A leucine at the very end of the target chain marked one edge of the binding site, offering a hydrophobic side chain beside an exposed strand. The target was a bacterial amino acid-binding protein, and the binder a 94-residue minibinder. Every structure and binding effect described here was predicted by computation, not measured.

Target: MQHFALTIIGRDRPGIVSSTAEIIYKLGCNIADSSNNILGGQFAMILILSHPEINDAEQLAKEFSSLEEQGLSVFVRTLKPGGEKRPELSGEACMISVYGSDKPGLVYKVAKVLSELNVNIVDLSTKLIGSAERPVYVIMCETVLPEELSVDKLKESMESLKQQLQVDISVRTVTPVEL

Starting binder: SRELRRELAALARELIRNADDPEARRAVVERIARVLRAHRASADLALPGPGGEGEVHRFDALPPASLVRTEPIWIREGDYFVYLKFRPPVDLRQ

Structure prediction before any mutation:
Amino acid sequence: MQHFALTIIGRDRPGIVSSTAEIIYKLGCNIADSSNNILGGQFAMILILSHPEINDAEQLAKEFSSLEEQGLSVFVRTLKPGGEKRPELSGEACMISVYGSDKPGLVYKVAKVLSELNVNIVDLSTKLIGSAERPVYVIMCETVLPEELSVDKLKESMESLKQQLQVDISVRTVTPVEL
Amino acid sequence: SRELRRELAALARELIRNADDPEARRAVVERIARVLRAHRASADLALPGPGGEGEVHRFDALPPASLVRTEPIWIREGDYFVYLKFRPPVDLRQ
Repeated sequence: MQHFALTIIGRDRPGIVSSTAEIIYKLGCNIADSSNNILGGQFAMILILSHPEINDAEQLAKEFSSLEEQGLSVFVRTLKPGGEKRPELSGEACMISVYGSDKPGLVYKVAKVLSELNVNIVDLSTKLIGSAERPVYVIMCETVLPEELSVDKLKESMESLKQQLQVDISVRTVTPVEL
Repeated sequence: SRELRRELAALARELIRNADDPEARRAVVERIARVLRAHRASADLALPGPGGEGEVHRFDALPPASLVRTEPIWIREGDYFVYLKFRPPVDLRQ
């Protein structure tokens, strides 16, 4: 079964999801997964699709041409086998918070250290808060550790980075609460 | 959704007001949980603070109800900071 990633990007407006879903429904696609986000007035959506007869990403993309005529960017990518599945992440989940002045490259330096430790970044949110005279930059980074890395070892690495960058960094495990 | 966001922002400010009272904090976290349950919304809640330890709670609603997620709620008052981010728990395996 061939799976595709359909990505839709553009200025947010009512009807993007419904127009996309209508095309998918009329084509007879199966939706294996989806996610969308709105940031700064921009819309982005990724859907994992399959179709019983369409096996070519360019052929599939043509069916969404009406969205491009409405000013959206549409991309379709063929997925390798297994690429439709969500990763099975079994290590510790941690939230890393970085808080300090707005310094160039802060996100990059944090992400680089995490990559060297094989820590998976599941989600990253940033915001510049405070006043224009005293801005404070915040990074909230959701992570999952590899099985071989302890939370204490991650804390040690983040403490070293905190000192190097002169920002506040905290590492906290995530406490699940079923609703 | 705007009503949900408004309610959670008010509760986040209440968390800050009760930051130094563990029992009161726990009660507000439980109220946040009830609001999320009523809306079948999943979210992560973080309470980072300057020089102190914070908490991170992951609330999972079952079954999930929403495809469209909202921007995180960021509340800062003085040295206290609350972050709440909705998780997109939609199941479209149909």

Binder residues 56–60 paired with the target's tail, T175 to L179, while binder W74, F81 and Y83 covered the sheet around target M140. Each design modified the running best, initially the starting binder, and only improvements were carried forward.

## Design 1: D60R/L62P

Binder D60 formed backbone hydrogen bonds with target V177 and L179; L62 had no stable contact. Predicted binding was essentially unchanged. R60 kept those bonds and added a salt bridge to target E178, perhaps offset by lost pairing at target T175.

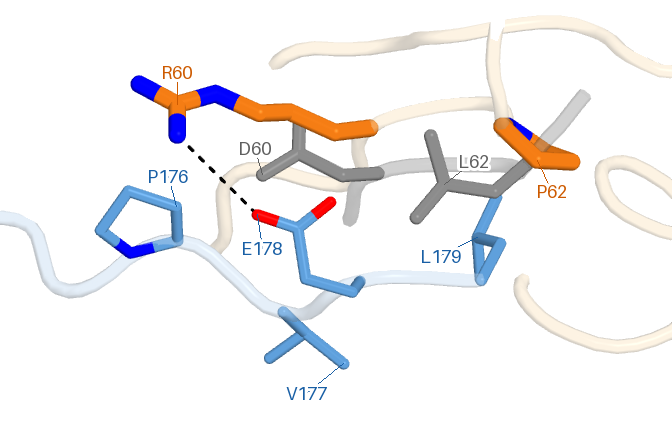
D60R/L62P is shown with old side chains gray, new ones orange, and target P176, V177, E178 and L179 blue. Dashes in these pictures mark polar contacts in a single prediction; the description keeps to bonds found in a majority of the models.

## Design 2: R37Y/F81L

Binder R37 rested against target L179, and F81 against I129, V138 and M140. The pair was computed to be unfavorable. Y37 hydrogen-bonded to the backbone of target V177, and L81 contacted target Y99 and V138. Binder D60 lost its pairing with the tail, a plausible cause.

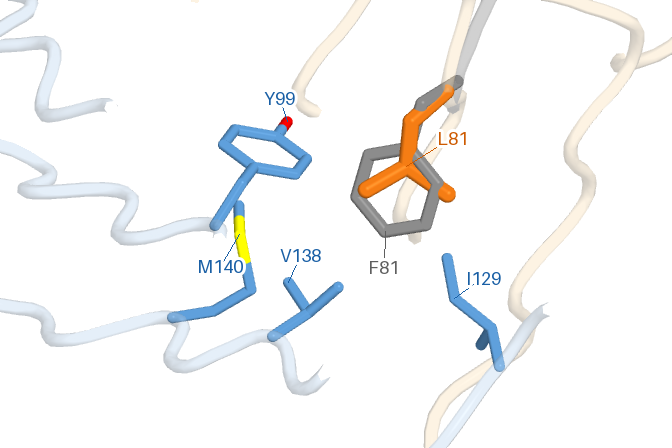
F81L is shown with target Y99, I129, V138 and M140.

## Design 3: L36F/L67V

Binder L36 grazed target L179, while L67 brushed V17, S34 and N36. This was a much poorer predicted binder. F36 remained marginal, V67 lost contact, and binder D60 came unpaired. The substituted residues' faint contacts did not explain so large an effect.

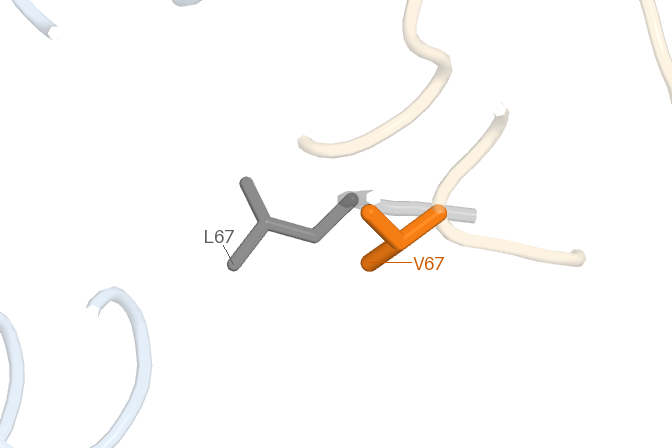
L67V is shown with the old binder laid onto the new pose and no target residue close enough to draw.

## Design 4: F59E/P88V

Binder F59 lay against target V177 and L179, and P88 skimmed S35. Together the substitutions were computed to be strongly unfavorable. The binder shifted, E59 scarcely reached target V177, V88 had no stable contact, and D60 came unpaired. A carboxylate probably suited the hydrophobic tail poorly.

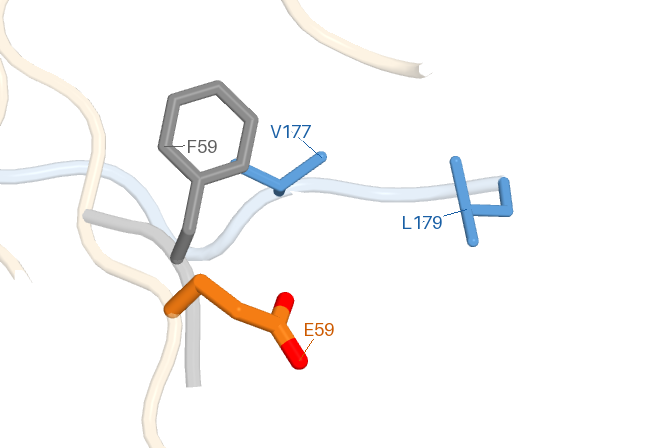
F59E appears beside target V177 and L179.

## Design 5: W74Y/R93W

Binder W74 spanned target S125, T126, K127, V138 and M140; R93 lightly touched residues 30–32. The result was a poorer predicted binder. W93 gained broad contact around target I31 and L47, but Y74 left target S125 and T126, and binder Y83 and K85 lost some packing. Those losses may have outweighed the new patch.

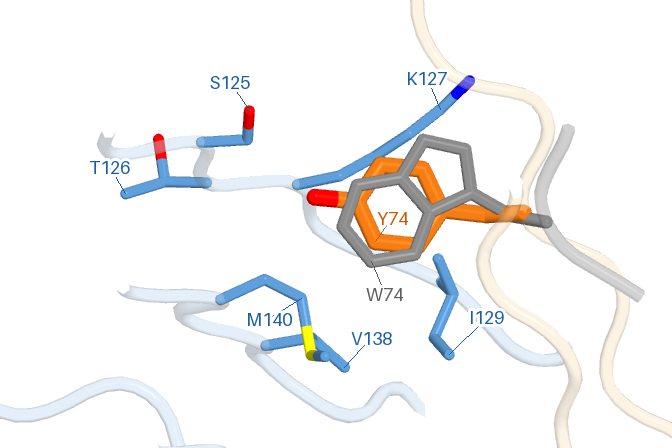
W74Y is shown with target S125, T126, K127, I129, V138 and M140.

## Design 6: D60N/F81L

Binder D60 paired with target V177 and L179, and F81 covered I129, V138 and M140. The computed effect was neutral. N60 preserved the backbone bonds, which apparently did not require aspartate, while L81 again traded target I129 and M140 for Y99.

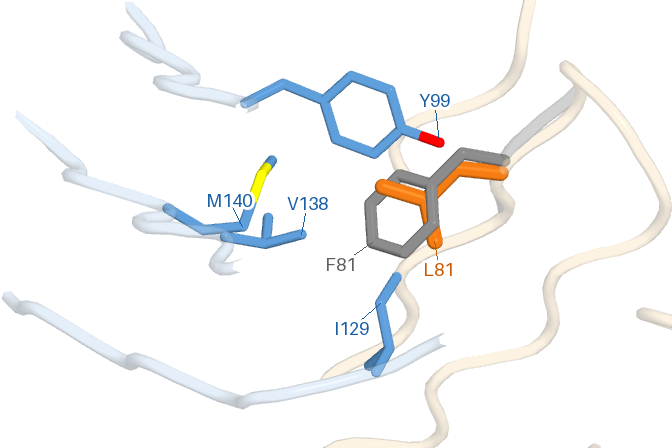
F81L appears among target Y99, I129, V138 and M140.

## Design 7: R69Q/F81L

Binder loop residue R69 only grazed target N36, while F81 sat against I129, V138 and M140. This was a better predicted binder and became the running best. Q69 formed a backbone hydrogen bond with target N36 and leaned on N37; L81 met target Y99. Since F81L had brought no gain in other pairings, the loop contact was the likelier cause, though it was not isolated.

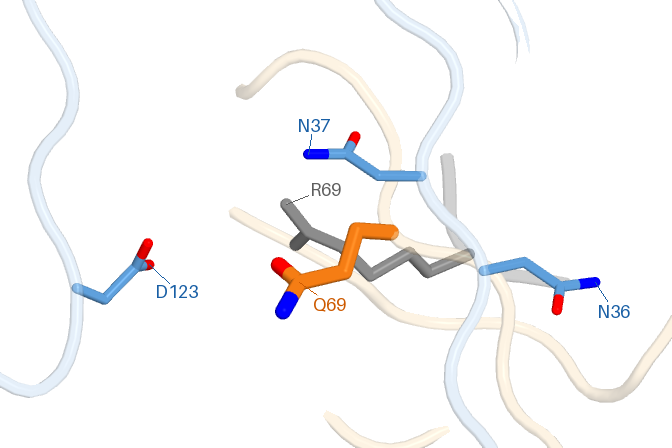
R69Q is shown with target N36, N37 and D123.

## Design 8: V56Y/W74V

Binder V56 touched target M95, R172 and V174 and paired with T175; W74 covered residues 125–127, V138 and M140. The combination was computed to be highly unfavorable. Y56 kept its partners, but V74 reached only target K127 and I129. The binder shifted and its Q69 detached, possibly because valine could not replace the broad indole ring.

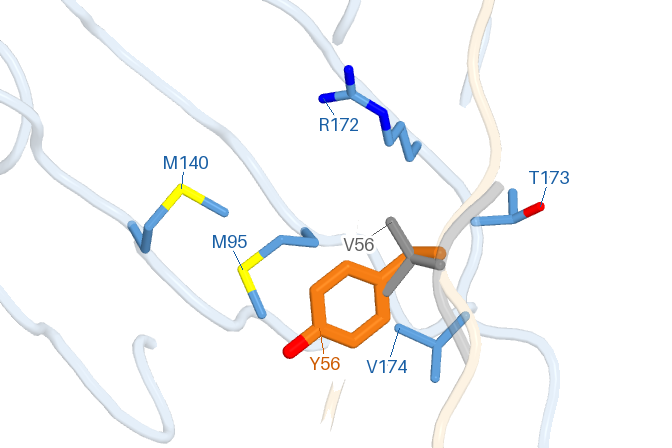
V56Y is shown with target M95, M140, R172, T173 and V174.

## Design 9: A46Q/R58Y

Binder A46 skimmed target M140 and R172. Binder R58 formed a salt bridge with target E142, touched V174 and paired with T175 and V177. A far poorer predicted binder resulted, with no reliable placement on the target. Losing the salt bridge or crowding position 46 could have been responsible.

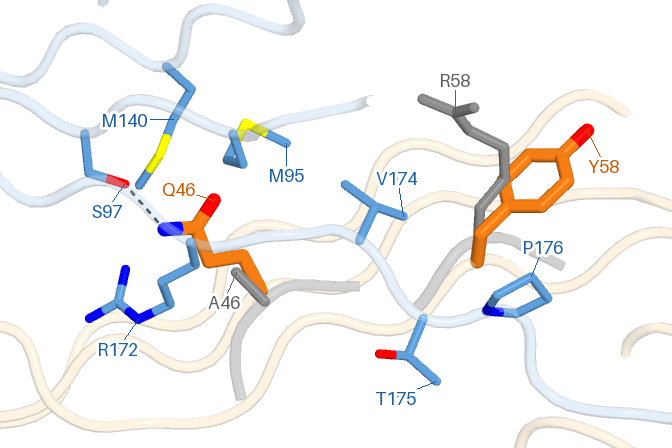
A46Q/R58Y appears with target residues including M95, M140, R172 and V174.

## Design 10: F59S/Q69R

Binder F59 contacted target V177 and L179, and Q69 engaged N36 and N37. Replacing both was computed to be very unfavorable. The complex was too uncertain to interpret, but the substitutions plausibly weakened the tail and loop attachments together.

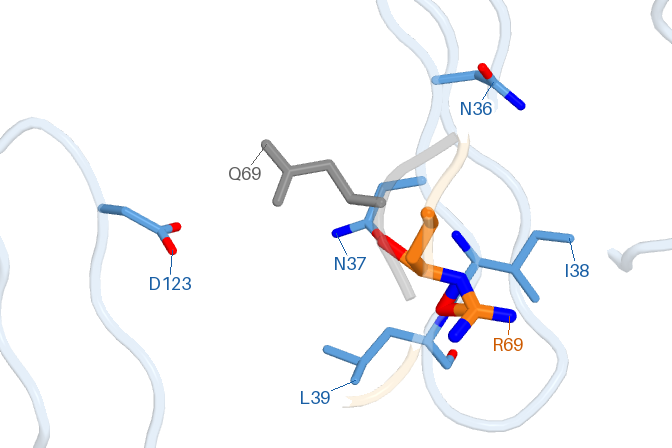
Q69R is shown with target N36, N37, I38, L39 and D123.

## Design 11: E55D/Y83K

Binder E55 brushed target R172, while Y83 hydrogen-bonded to S125 and lay against it and M140. This design was a much poorer predicted binder. D55 had no stable contact. K83 kept the hydrogen bond and gained a salt bridge to target D123, yet the binder moved and its Q69 detached. The new charge pairing may have pulled it out of register.

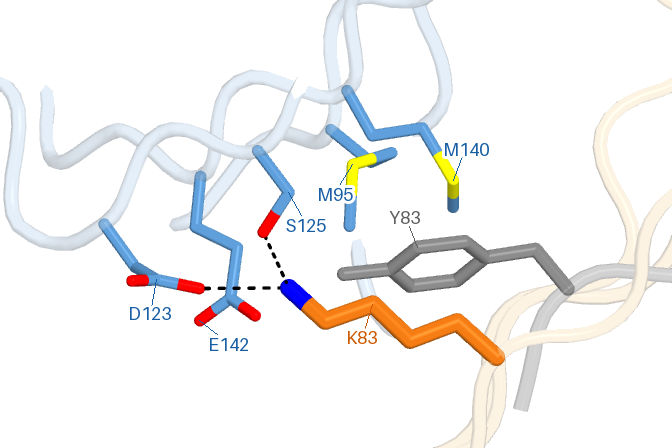
Y83K appears among target M95, D123, S125, M140 and E142.

## Design 12: G52M/R93E

Binder G52 lightly touched target S170 and R172, as R93 did P14 and G15. Predicted binding stayed about level. M52 reached target Y99, D168 and S170 and made a backbone hydrogen bond to R172, while E93 had no lasting partner. Why the added contacts brought no gain was unclear.

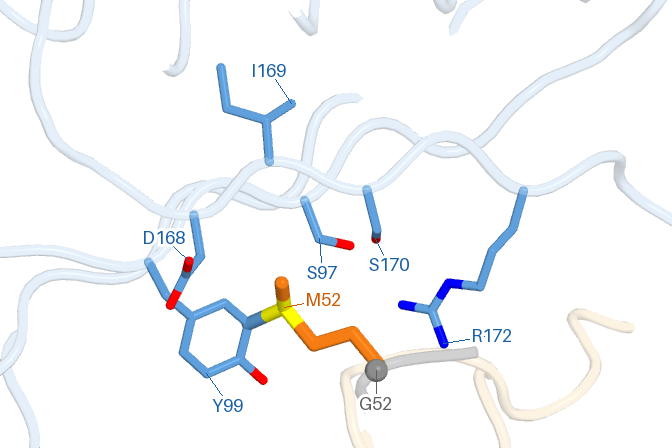
G52M is shown with target residues including Y99, D168, S170 and R172.

## Design 13: V56T/F59D

Binder V56 nestled against target M95, R172 and V174, and F59 against V177 and L179. These substitutions were computed to be strongly unfavorable, and no dependable binding geometry emerged. Making both side chains polar probably undermined the strand's hydrophobic contacts.

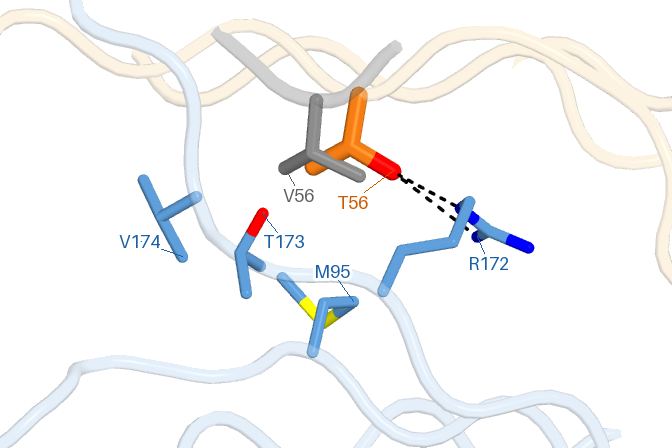
V56T appears beside target M95, R172, T173 and V174.

## Design 14: L67M/V68T

In the running best, binder L67 paired with the backbone of target N36, and V68 leaned on the same residue. The change was computed to be favorable, making this the new running best. The M67 backbone bonded to target S34 and S35, T68 hydrogen-bonded to N36, and binder S66 also engaged S34. Threonine adds a hydroxyl to a valine-like shape, which likely suited this polar strand, although neither substitution was tested alone.

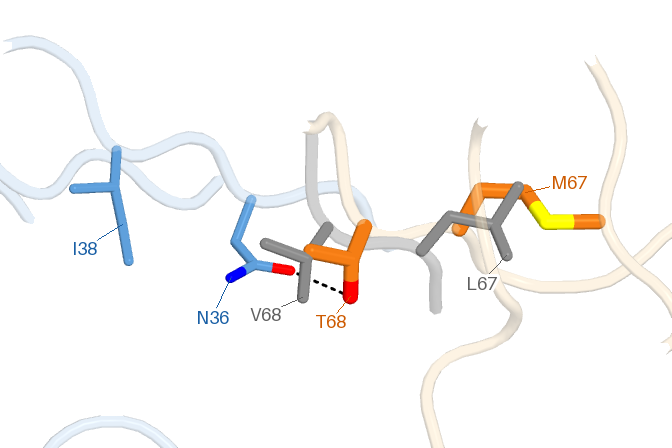
L67M/V68T is shown with target N36 and I38.

## Design 15: F59S/D60A

Binder F59 and D60 both held target V177 and L179, through side chain and backbone respectively. The variant was a far poorer predicted binder. S59 and A60 made only glancing contact, and the backbone bonds at position 60 disappeared. The phenyl ring may have been holding the tail in place for pairing.

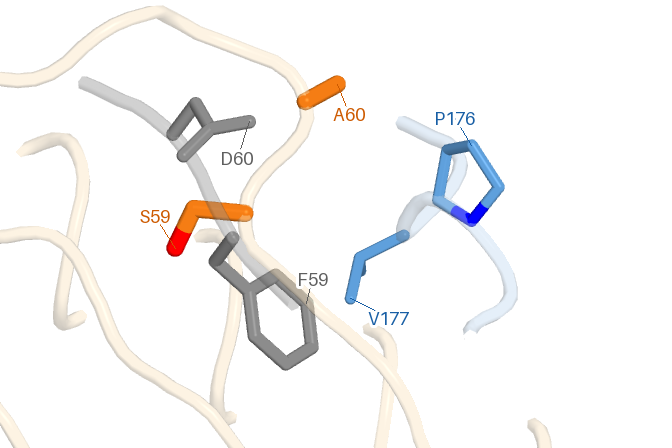
F59S/D60A is shown near target P176 and V177, with the old binder laid onto the new pose.

## Design 16: W74Q/K85E

Binder W74 covered target residues 125–127, V138 and M140, and K85 formed a salt bridge with D123. This pair was computed to be very unfavorable, and the binder could not be placed reliably. Lost aromatic surface and repulsion from target D123 were both plausible causes.

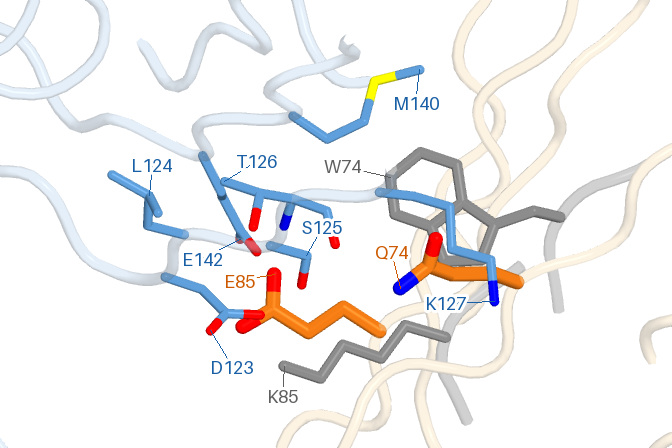
W74Q/K85E is laid onto the earlier design's pose, near target residues including D123, S125, K127 and M140.

## What the predictions favored

Design 14 was the best predicted binder overall, carrying L67M/V68T/R69Q/F81L relative to the start.

Final binder: SRELRRELAALARELIRNADDPEARRAVVERIARVLRAHRASADLALPGPGGEGEVHRFDALPPASMTQTEPIWIREGDYLVYLKFRPPVDLRQ

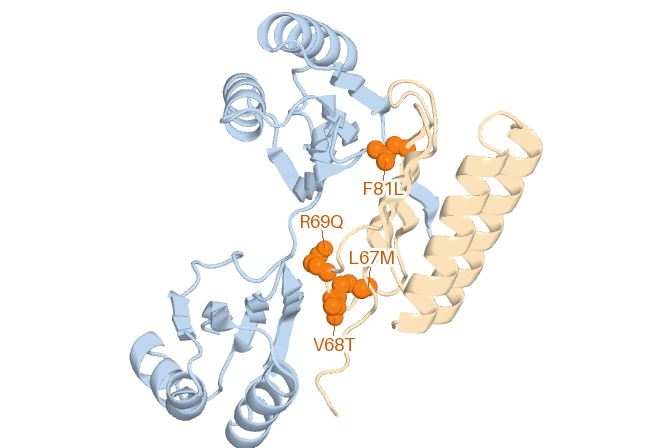
The final complex is shown with the target pale blue, the binder pale orange and side chains that differ from the start as orange spheres.

The predictions favored a binder attached in three places, although paired substitutions left individual roles as inferences. Along the target's tail, they favored backbone pairing through binder positions 56, 58 and 60, with a hydrophobic residue at 56, arginine at 58 facing target E142, and phenylalanine at 59 against target V177 and L179. Position 60 tolerated arginine or asparagine.

On the target's sheet, they favored broad aromatics at binder 74 and 83 over target S125 and M140, with lysine at 85 opposite target D123. Along target S34 to N37, they favored a hydrogen-bonding binder loop containing M67, T68 and Q69.

The changes to avoid were small polar or acidic residues at binder 59 and smaller replacements for W74, which appeared only in poorer predicted binders. Extra peripheral contacts or a new salt bridge did not guarantee better predicted binding.